Nanobody variants against a bacterial secondary thiamine-phosphate synthase enzyme

A lysine on a helix, with aspartates just before it and a leucine just after, marked this site on the target, a bacterial secondary thiamine-phosphate synthase enzyme. The site also took in the neighbouring N-terminal strand. Every structure and every verdict on binding here came from computation, and none from experiment.

The target sequence was: MPTLKINTGKKSEMIDITDDVAKLVPHDLTCGVCHIFSTHTTAGLTVNENADPDVRKDMLSFLETSVPWCNSNYRHGEGNSAAHIKASLMGLFQTLPVKDGKLVLGTWQGLYFCEFDGPRNRTLVVQFVKGMEPV

The starting nanobody was: QVQLVESGGGLVQAGGSLRLSCAASGSIGILYFMGWYRQAPGKQRELVAAIGDGGIEIYGDFVKGRFTISRGNAKNTVYLQMNSLSVEDTAVYYCAAQEKPTNTGTFDYWGQGTQVTVSS

Predicted structure:
């Protein structure tokens, strides 16, 4: 399986990985899907706007307000319950359509790796599945 | 405008190691992506590894942890450390570079290639 290795530098951040994943798409995959999976319980994946960086700032701000790092109700012994919750809300995978060796994304869409317990060394795995050729 | 020069190819016995290097010239700034492709006779060119200016490393399906890509401090040189080589790794290895983001998965510049031959 193709892989990505990412060294995150902040406690929380959203990193645009669209071009990185696009380079992994087989040139001869004319129709299919690209499945990307986070191998970590404290980091997630989402497709969101890649034009205005304030969208990402607002998302990270909302998540920190809604799921604060410190909460006396958290019971997890490692003290990173907020990261587990944020990663689960974001989701640990994405599936993107592929056509003619390219990811199918709208004008405003980018693929983001979302770190919630950084800085860390992170690994993503990618699986390609051939689709049926359209008639 | 950008020129890529590969080095470090050659003949190696199975189980051995090689280190490939690629230097870019003619670029005014840091290249957005640099990487390695390979092509064996009768096969399509396939991605081996690439690294972006942000340090994200990507690896093709067949690499299976055997190869490591890295980028020099000036970011216009890329290296491929190839370990545990097998005869299936015999190919011409091409350096590739992308100057600016496009989200298309393409590379703008290609080297002339360096032969890697793994004997059993």
């Amino acid at each position: 399986m193709p892989t990505l290795k990412i060294n995150t530098g902040k406690k929380s951040e959203m990193i645009d990985i669209t071009d990185d994943v696009a380079k992994l798409v087989p040139h001869d995959l004319t129709c299919g899907v690209c499945h990307i999976f986070s191998t970590h319980t404290t980091a997630g994946l989402t497709v969101n706007e890649n034009a205005d960086p304030d969208v990402r700032k607002d998302m990270l701000s909302f998540l920190e307000t809604s799921v604060p790092w410190c909460n006396s109700n958290y019971r997890h012994g490692e003290g990173n319950s907020a990261a587990h919750i944020k990663a689960s809300l974001m989701g640990l995978f994405q599936t993107l359509p592929v056509k003619d060796g390219k990811l199918v994304l709208g004008t405003w869409q980018g693929l983001y790796f979302c770190e919630f317990d950084g800085p860390r060394n992170r690994t993503l795995v990618v699986q390609f599945v051939k689709g049926m050729e359209p008639v | 405008q950008v020129q890529l020069v590969e080095s470090g190819g050659g003949l190696v016995q199975a189980g051995g190691s090689l280190r490939l290097s690629c230097a870019a010239s003619g670029s005014i700034g840091i290249l957005y992506f640099m990487g390695w492709y390979r092509q064996a006779p009768g096969k399509q060119r396939e991605l081996v590894a690439a690294i972006g200016d942000g340090g994200i490393e990507i690896y093709g399906d067949f690499v299976k942890g055997r190869f490591t890509i890295s980028r020099g401090n000036a970011k216009n040189t890329v290296y491929l450390q190839m370990n545990s080589l097998s005869v299936e790794d015999t190919a011409v290895y091409y350096c590739a570079a992308q100057e600016k983001p496009t989200n298309t998965g393409t590379f703008d510049y290609w080297g002339q290639g360096t032969q890697v031959t793994v004997s059993s």

Residues were numbered sequentially along each chain, without an antibody numbering scheme. In the starting model, the binder's E57 and Y59, in CDR2, made backbone hydrogen bonds with K5 and T3 of the target strand. Binder I56 and I58 lay between that strand and the helix, while CDR1 and CDR3 met the helix around target D19 and K23. Each mutant was built on the best design up to that point, called the working design, and compared with it.

P101R and T102Y, both in CDR3, left the modelled interaction about as strong as before. The proline had only grazed target D19, whereas the arginine formed a salt bridge with target D16. However, the backbone hydrogen bonds from binder positions 102 and 103 to target D19 disappeared, and the tyrosine made little contact. The gain and the losses may have cancelled, and neither change was kept.

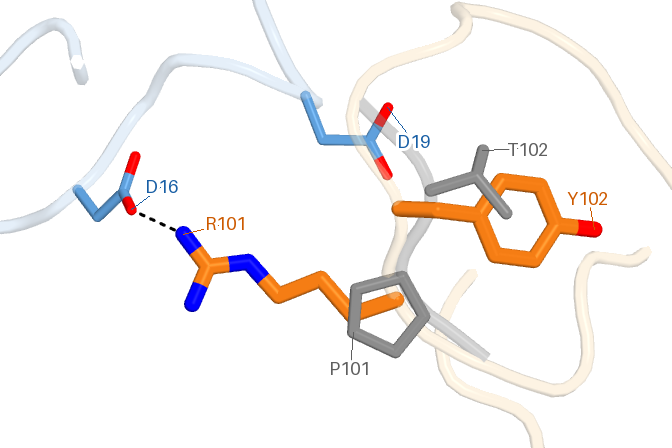
P101R and T102Y are shown near target D16 and D19, with old side chains in gray, new ones in orange and target residues in blue. Each close-up shows one of several predicted models, with close polar atoms joined by dashes; the discussion ignores those that don't recur across predictions.

Q98G with T102W, also in CDR3, was predicted to destabilize the complex greatly. Binder Q98 had hydrogen-bonded to target K23, and glycine had no side chain to take over. Tryptophan at 102 lost the backbone bond to target D19 and hardly reached that residue. Binder Y32 also let go of target D19, as binder N103 did of T18 and D19, suggesting a general loosening along the helix. The working design stayed as it was.

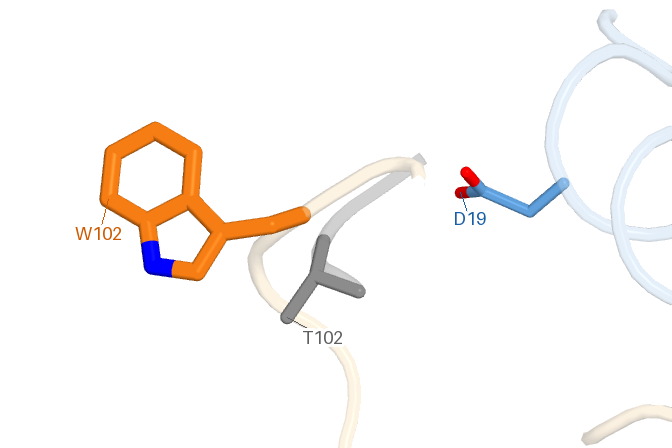
T102W is shown beside target D19.

T102N alone was computed to be roughly neutral. Asparagine preserved the backbone hydrogen bond to target D19, and the adjacent binder N103 gained a bond to the backbone of the same aspartate. Since position 102 bonded through its main chain, one small polar side chain could plausibly stand in for another. Threonine was retained.

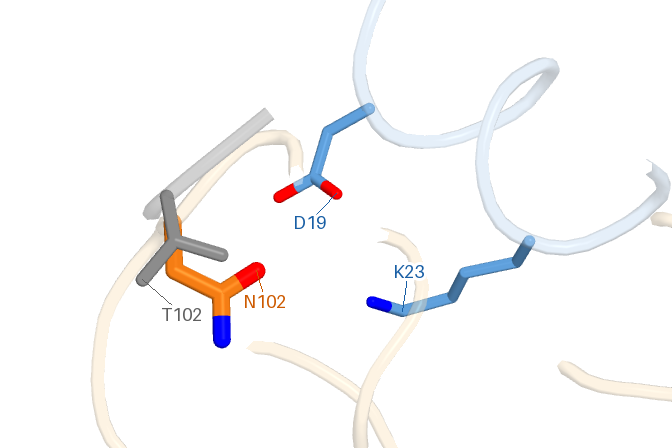
T102N is shown with target D19 and K23.

With F107Q in CDR3, the modelled interface deteriorated sharply. The phenylalanine had rested against target K23, whose long hydrocarbon stem suits an aromatic ring, and glutamine found no lasting contact. Binder I56 picked up target L4, but the framework residues L47 and D61 lost their packing against target L24 and P2, and binder T102 lost its bond to target D19. The ring therefore seemed to help position the whole nanobody, and it was kept.

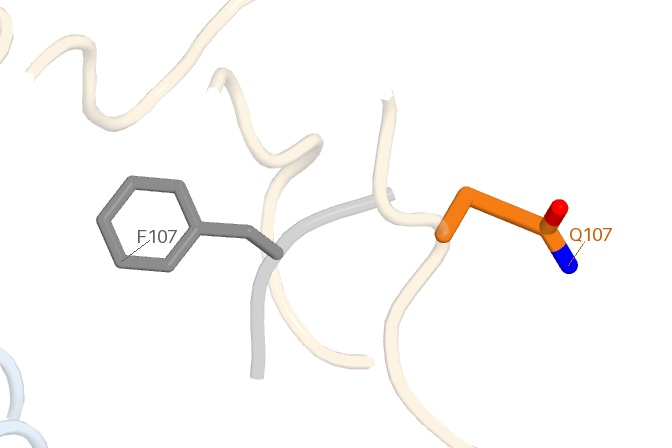
F107Q is shown with the old binder laid onto the new pose and no target residue close enough to be drawn.

G52N in CDR2 and G105A in CDR3 together made the modelled interaction stronger. Glycine 52 had made no consistent contact, whereas asparagine reached target D20 with a hydrogen bond, a natural pairing of an amide with a carboxylate. Alanine 105 settled against target K23, which the glycine had only brushed. Binder P101 and N103 also gained contacts with target D19, and the backbone of binder T104 bonded to target K23. The credit could not be divided between the changes, and both entered the working design.

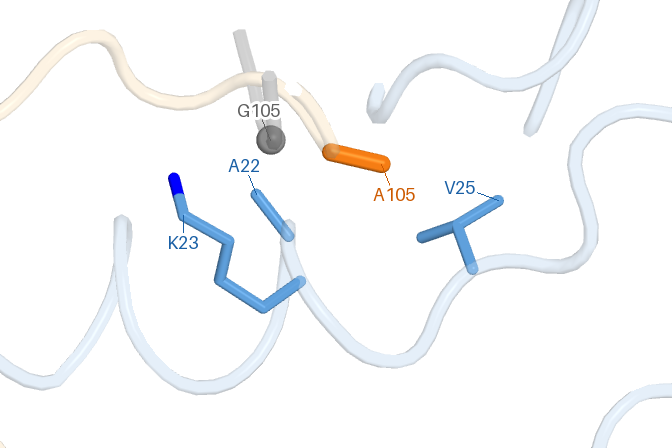
G105A is shown among target A22, K23 and V25.

The mutant carrying Y32R in CDR1 and N103V in CDR3 was inferior by the score. Arginine replaced the tyrosine's packing against target D19 with a salt bridge. Valine, however, gave up the asparagine's hydrogen bonds to D19 and only skimmed target T18 and A22. Binder Q98, P101 and T102 lost contacts with D19 as well. The new charge pair apparently did not make up for the lost polar network, and the mutant was set aside.

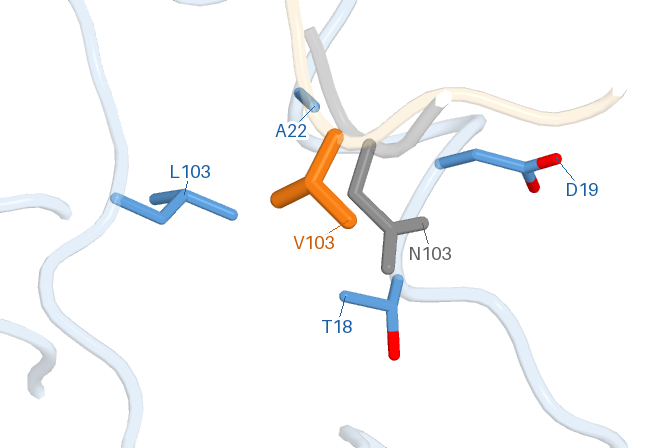
N103V is shown with target T18, D19, A22 and L103.

I56Y in CDR2 with A105R in CDR3 was computed to be strongly unfavorable. In the working design, binder I56 had lain against target I6 and D20, and binder A105 against target K23. The mutant could not be placed reliably on the target, so there were no new contacts to interpret. Crowding by either larger side chain was possible, as was repulsion between arginine and the target lysine. Neither change was carried forward.

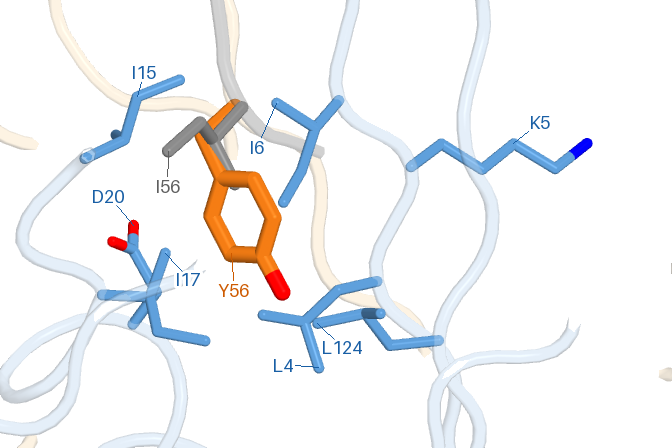
I56Y is shown with the mutant laid onto the earlier design's pose, near target residues including I6, I15, I17 and D20.

Combining I56K and I58Y in CDR2 made the modelled interaction far weaker. Binder I58 had spanned strand and helix, touching target L4, D20, K23 and L24, with binder I56 beside it against target I6 and D20. No dependable binding arrangement emerged for the mutant. A charge and a broad ring may have fitted poorly where compact hydrophobic side chains had sat, although their effects were not separated. Both isoleucines stayed.

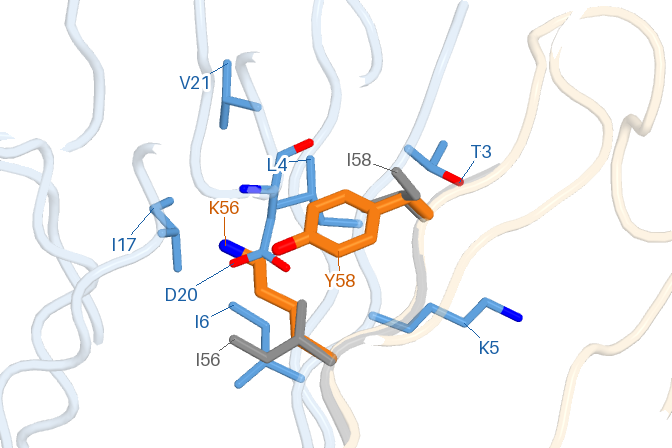
I56K and I58Y are shown with the mutant laid onto the earlier design's pose, near target residues including L4, I6 and D20.

F33N in CDR1 and I56R in CDR2 gave a mutant far inferior by the score. The phenylalanine had covered target D19, D20 and K23, of which asparagine kept only K23. Arginine 56 looked well accommodated: it lay along target I6 and I15, bonded to the backbone of D16 and formed a salt bridge with D20. Elsewhere, binder A105 gained target A22, while binder P101 and N103 lost contacts around target T18 and D19. These contacts did not readily explain so large a drop, though the cost of partly burying a charge may have contributed. The pair was dropped.

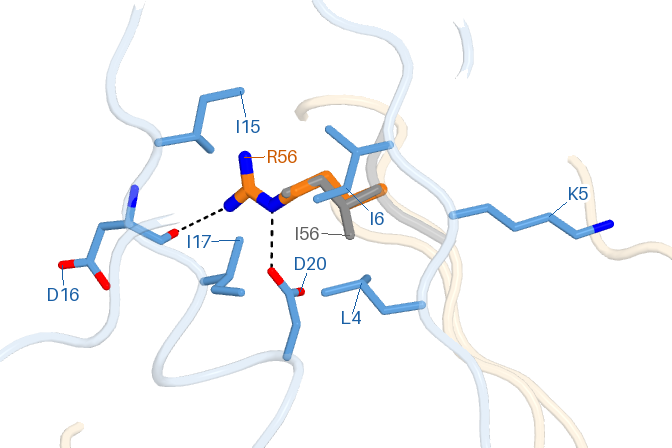
I56R is shown among target residues including I6, I15, D16 and D20.

F33S on its own was predicted to stabilize the complex. Serine gave up the ring's packing against target D19, D20 and K23 and kept only a faint contact with the lysine. Binder A105 gained target A22, but binder P101 lost its packing against target D19, and binder N103 its hydrogen bonds there. The contacts alone did not account for the gain; perhaps the smaller residue let the surrounding loops sit more comfortably on the helix. S33 joined the working design.

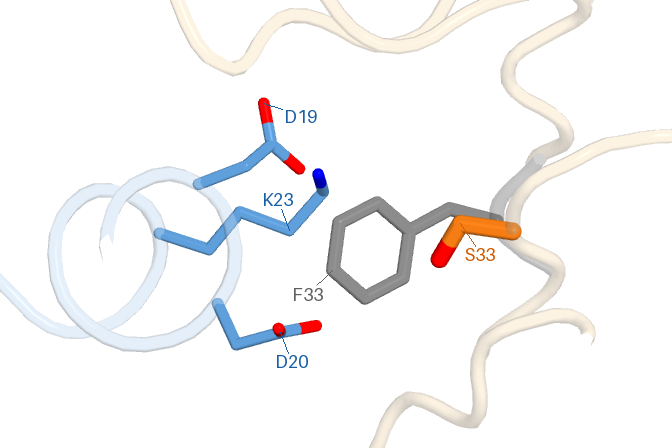
F33S is shown facing target D19, D20 and K23.

When N52K and I58H were made together in CDR2, the modelled interface deteriorated severely. The changes removed the asparagine that bonded to target D20 and the isoleucine that lay between target L4 and L24, and the resulting placement was too uncertain to interpret. Lysine might in principle have paired with D20, but it may have been too long for the space, and histidine may have been too polar for the leucines. The working design was unchanged.

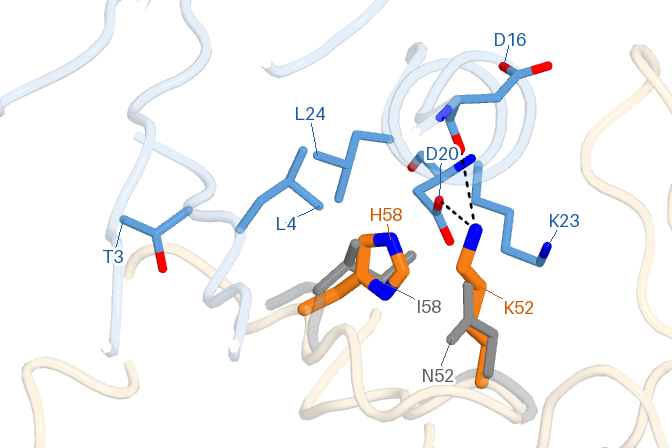
N52K and I58H are shown with target residues including L4, D20, K23 and L24.

Y32N in CDR1 with A105G in CDR3 was computed to be favorable. By this stage the tyrosine had only a marginal contact with target D19 and D20, and the shorter asparagine made a hydrogen bond to D19. At binder position 105, the return to glycine exchanged packing against target D19 and A22 for a backbone hydrogen bond to D19. Both positions thus offered polar partners to the aspartate, a plausible source of the gain, though neither was tested alone. Both changes passed into the working design.

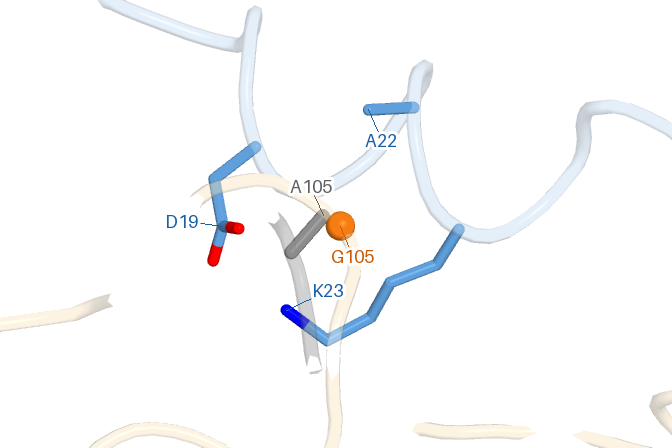
A105G is shown beside target D19, A22 and K23.

E57D in CDR2 with G105D in CDR3 was predicted to destabilize the complex severely. Binder E57 had paired its backbone with target K5 and also leaned against that residue, while the backbone of binder G105 had bonded to target D19. The mutant had no trustworthy docked structure. Aspartate at 105 would have brought a negative charge close to D19, and the shorter side chain at 57 might have served K5 less well. Neither was adopted.

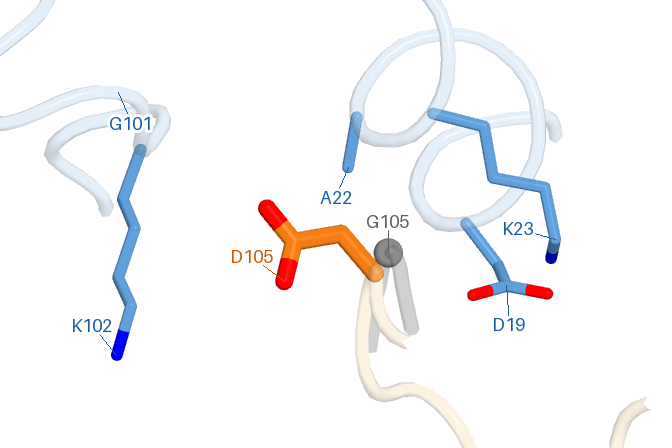
G105D is shown with the mutant laid onto the earlier design's pose, near target residues including D19, A22 and K23.

S33T in CDR1 and F107W in CDR3 came out about level with the working design by the score. Tryptophan lay against target K23 as phenylalanine had, and threonine made fuller contact with that lysine than serine. Binder residues 101 to 103 gained contacts with target T18 and D19, while binder N32 lost its bond to D19. A larger aromatic ring thus seemed tolerable at 107, at least beside T33, but the pair offered no clear advantage and was not kept.

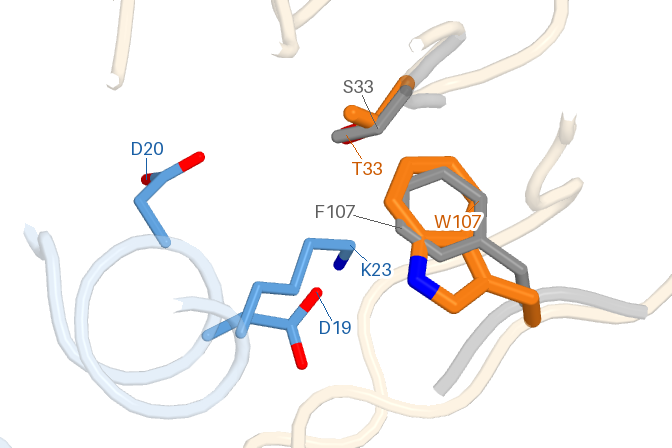
S33T and F107W are shown with target D19, D20 and K23.

With Q98K in CDR3, the modelled interaction became weaker. Glutamine, whose amide can both donate and accept hydrogen bonds, had linked target D19 and K23. Lysine can only donate; it scarcely reached D19 and may have been repelled by K23. Binder N32 also lost its bond to target D19, and new packing of binder P101 and N103 against the helix apparently did not compensate. Q98 remained.

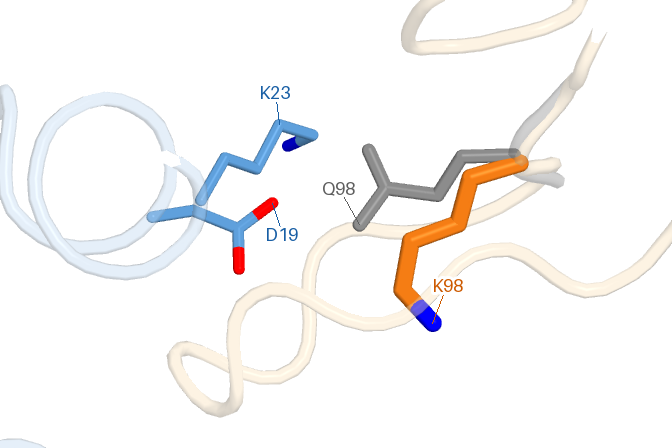
Q98K is shown near target D19 and K23.

I58Y in CDR2 with G105I in CDR3 was computed to be highly unfavorable. Binder I58 had fitted against target L4, D20, K23 and L24, and binder G105 had brought its backbone up to target D19. The prediction did not settle on a credible complex for the mutant. Added bulk at either position could have prevented the close approach, and both changes were discarded.

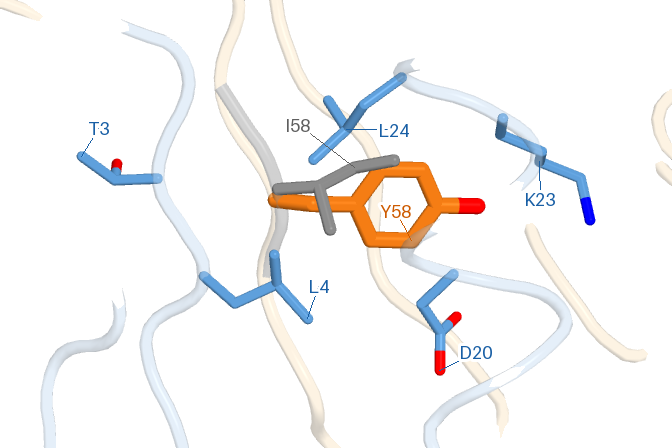
I58Y is shown with target T3, L4, D20, K23 and L24.

The best design overall carried Y32N, F33S and G52N, with position 105 back at its starting glycine. It was far superior to the start by the score, and its interface was predicted with confidence.

Its sequence was: QVQLVESGGGLVQAGGSLRLSCAASGSIGILNSMGWYRQAPGKQRELVAAINDGGIEIYGDFVKGRFTISRGNAKNTVYLQMNSLSVEDTAVYYCAAQEKPTNTGTFDYWGQGTQVTVSS

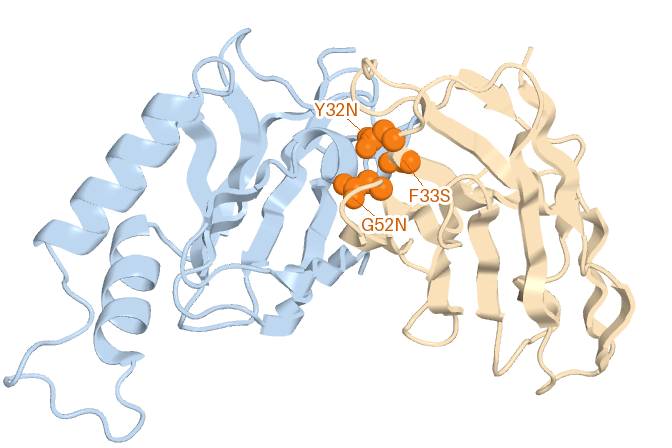
The whole final complex is shown with the target in pale blue, the binder in pale orange and the side chains that differ from the start as orange spheres.

Taken together, the predictions favored a binder that paired the backbone of positions 57 and 59 with target K5 and T3, and set compact hydrophobic side chains, here I56 and I58, between the target's strand and helix. Framework residues Q44, L47 and D61 added contacts with target H27, L24 and the N-terminus, though they were never varied. On the helix, the predictions favored neutral hydrogen-bonding partners: binder N32 and the G105 backbone for target D19, binder N52 for target D20, and binder Q98 for both D19 and K23. They also favored an aromatic ring at binder position 107 against target K23, and a small residue such as serine at 33.

The clearest things to avoid, each shown by a single change, were glutamine in place of the ring at 107 and lysine at 98. Charged or aromatic replacements for the isoleucines at 56 and 58, and large or charged residues at 105, appeared only in paired changes, but every such mutant was computed to be strongly unfavorable. No mutant that added a salt bridge to the target's aspartates improved the modelled interface.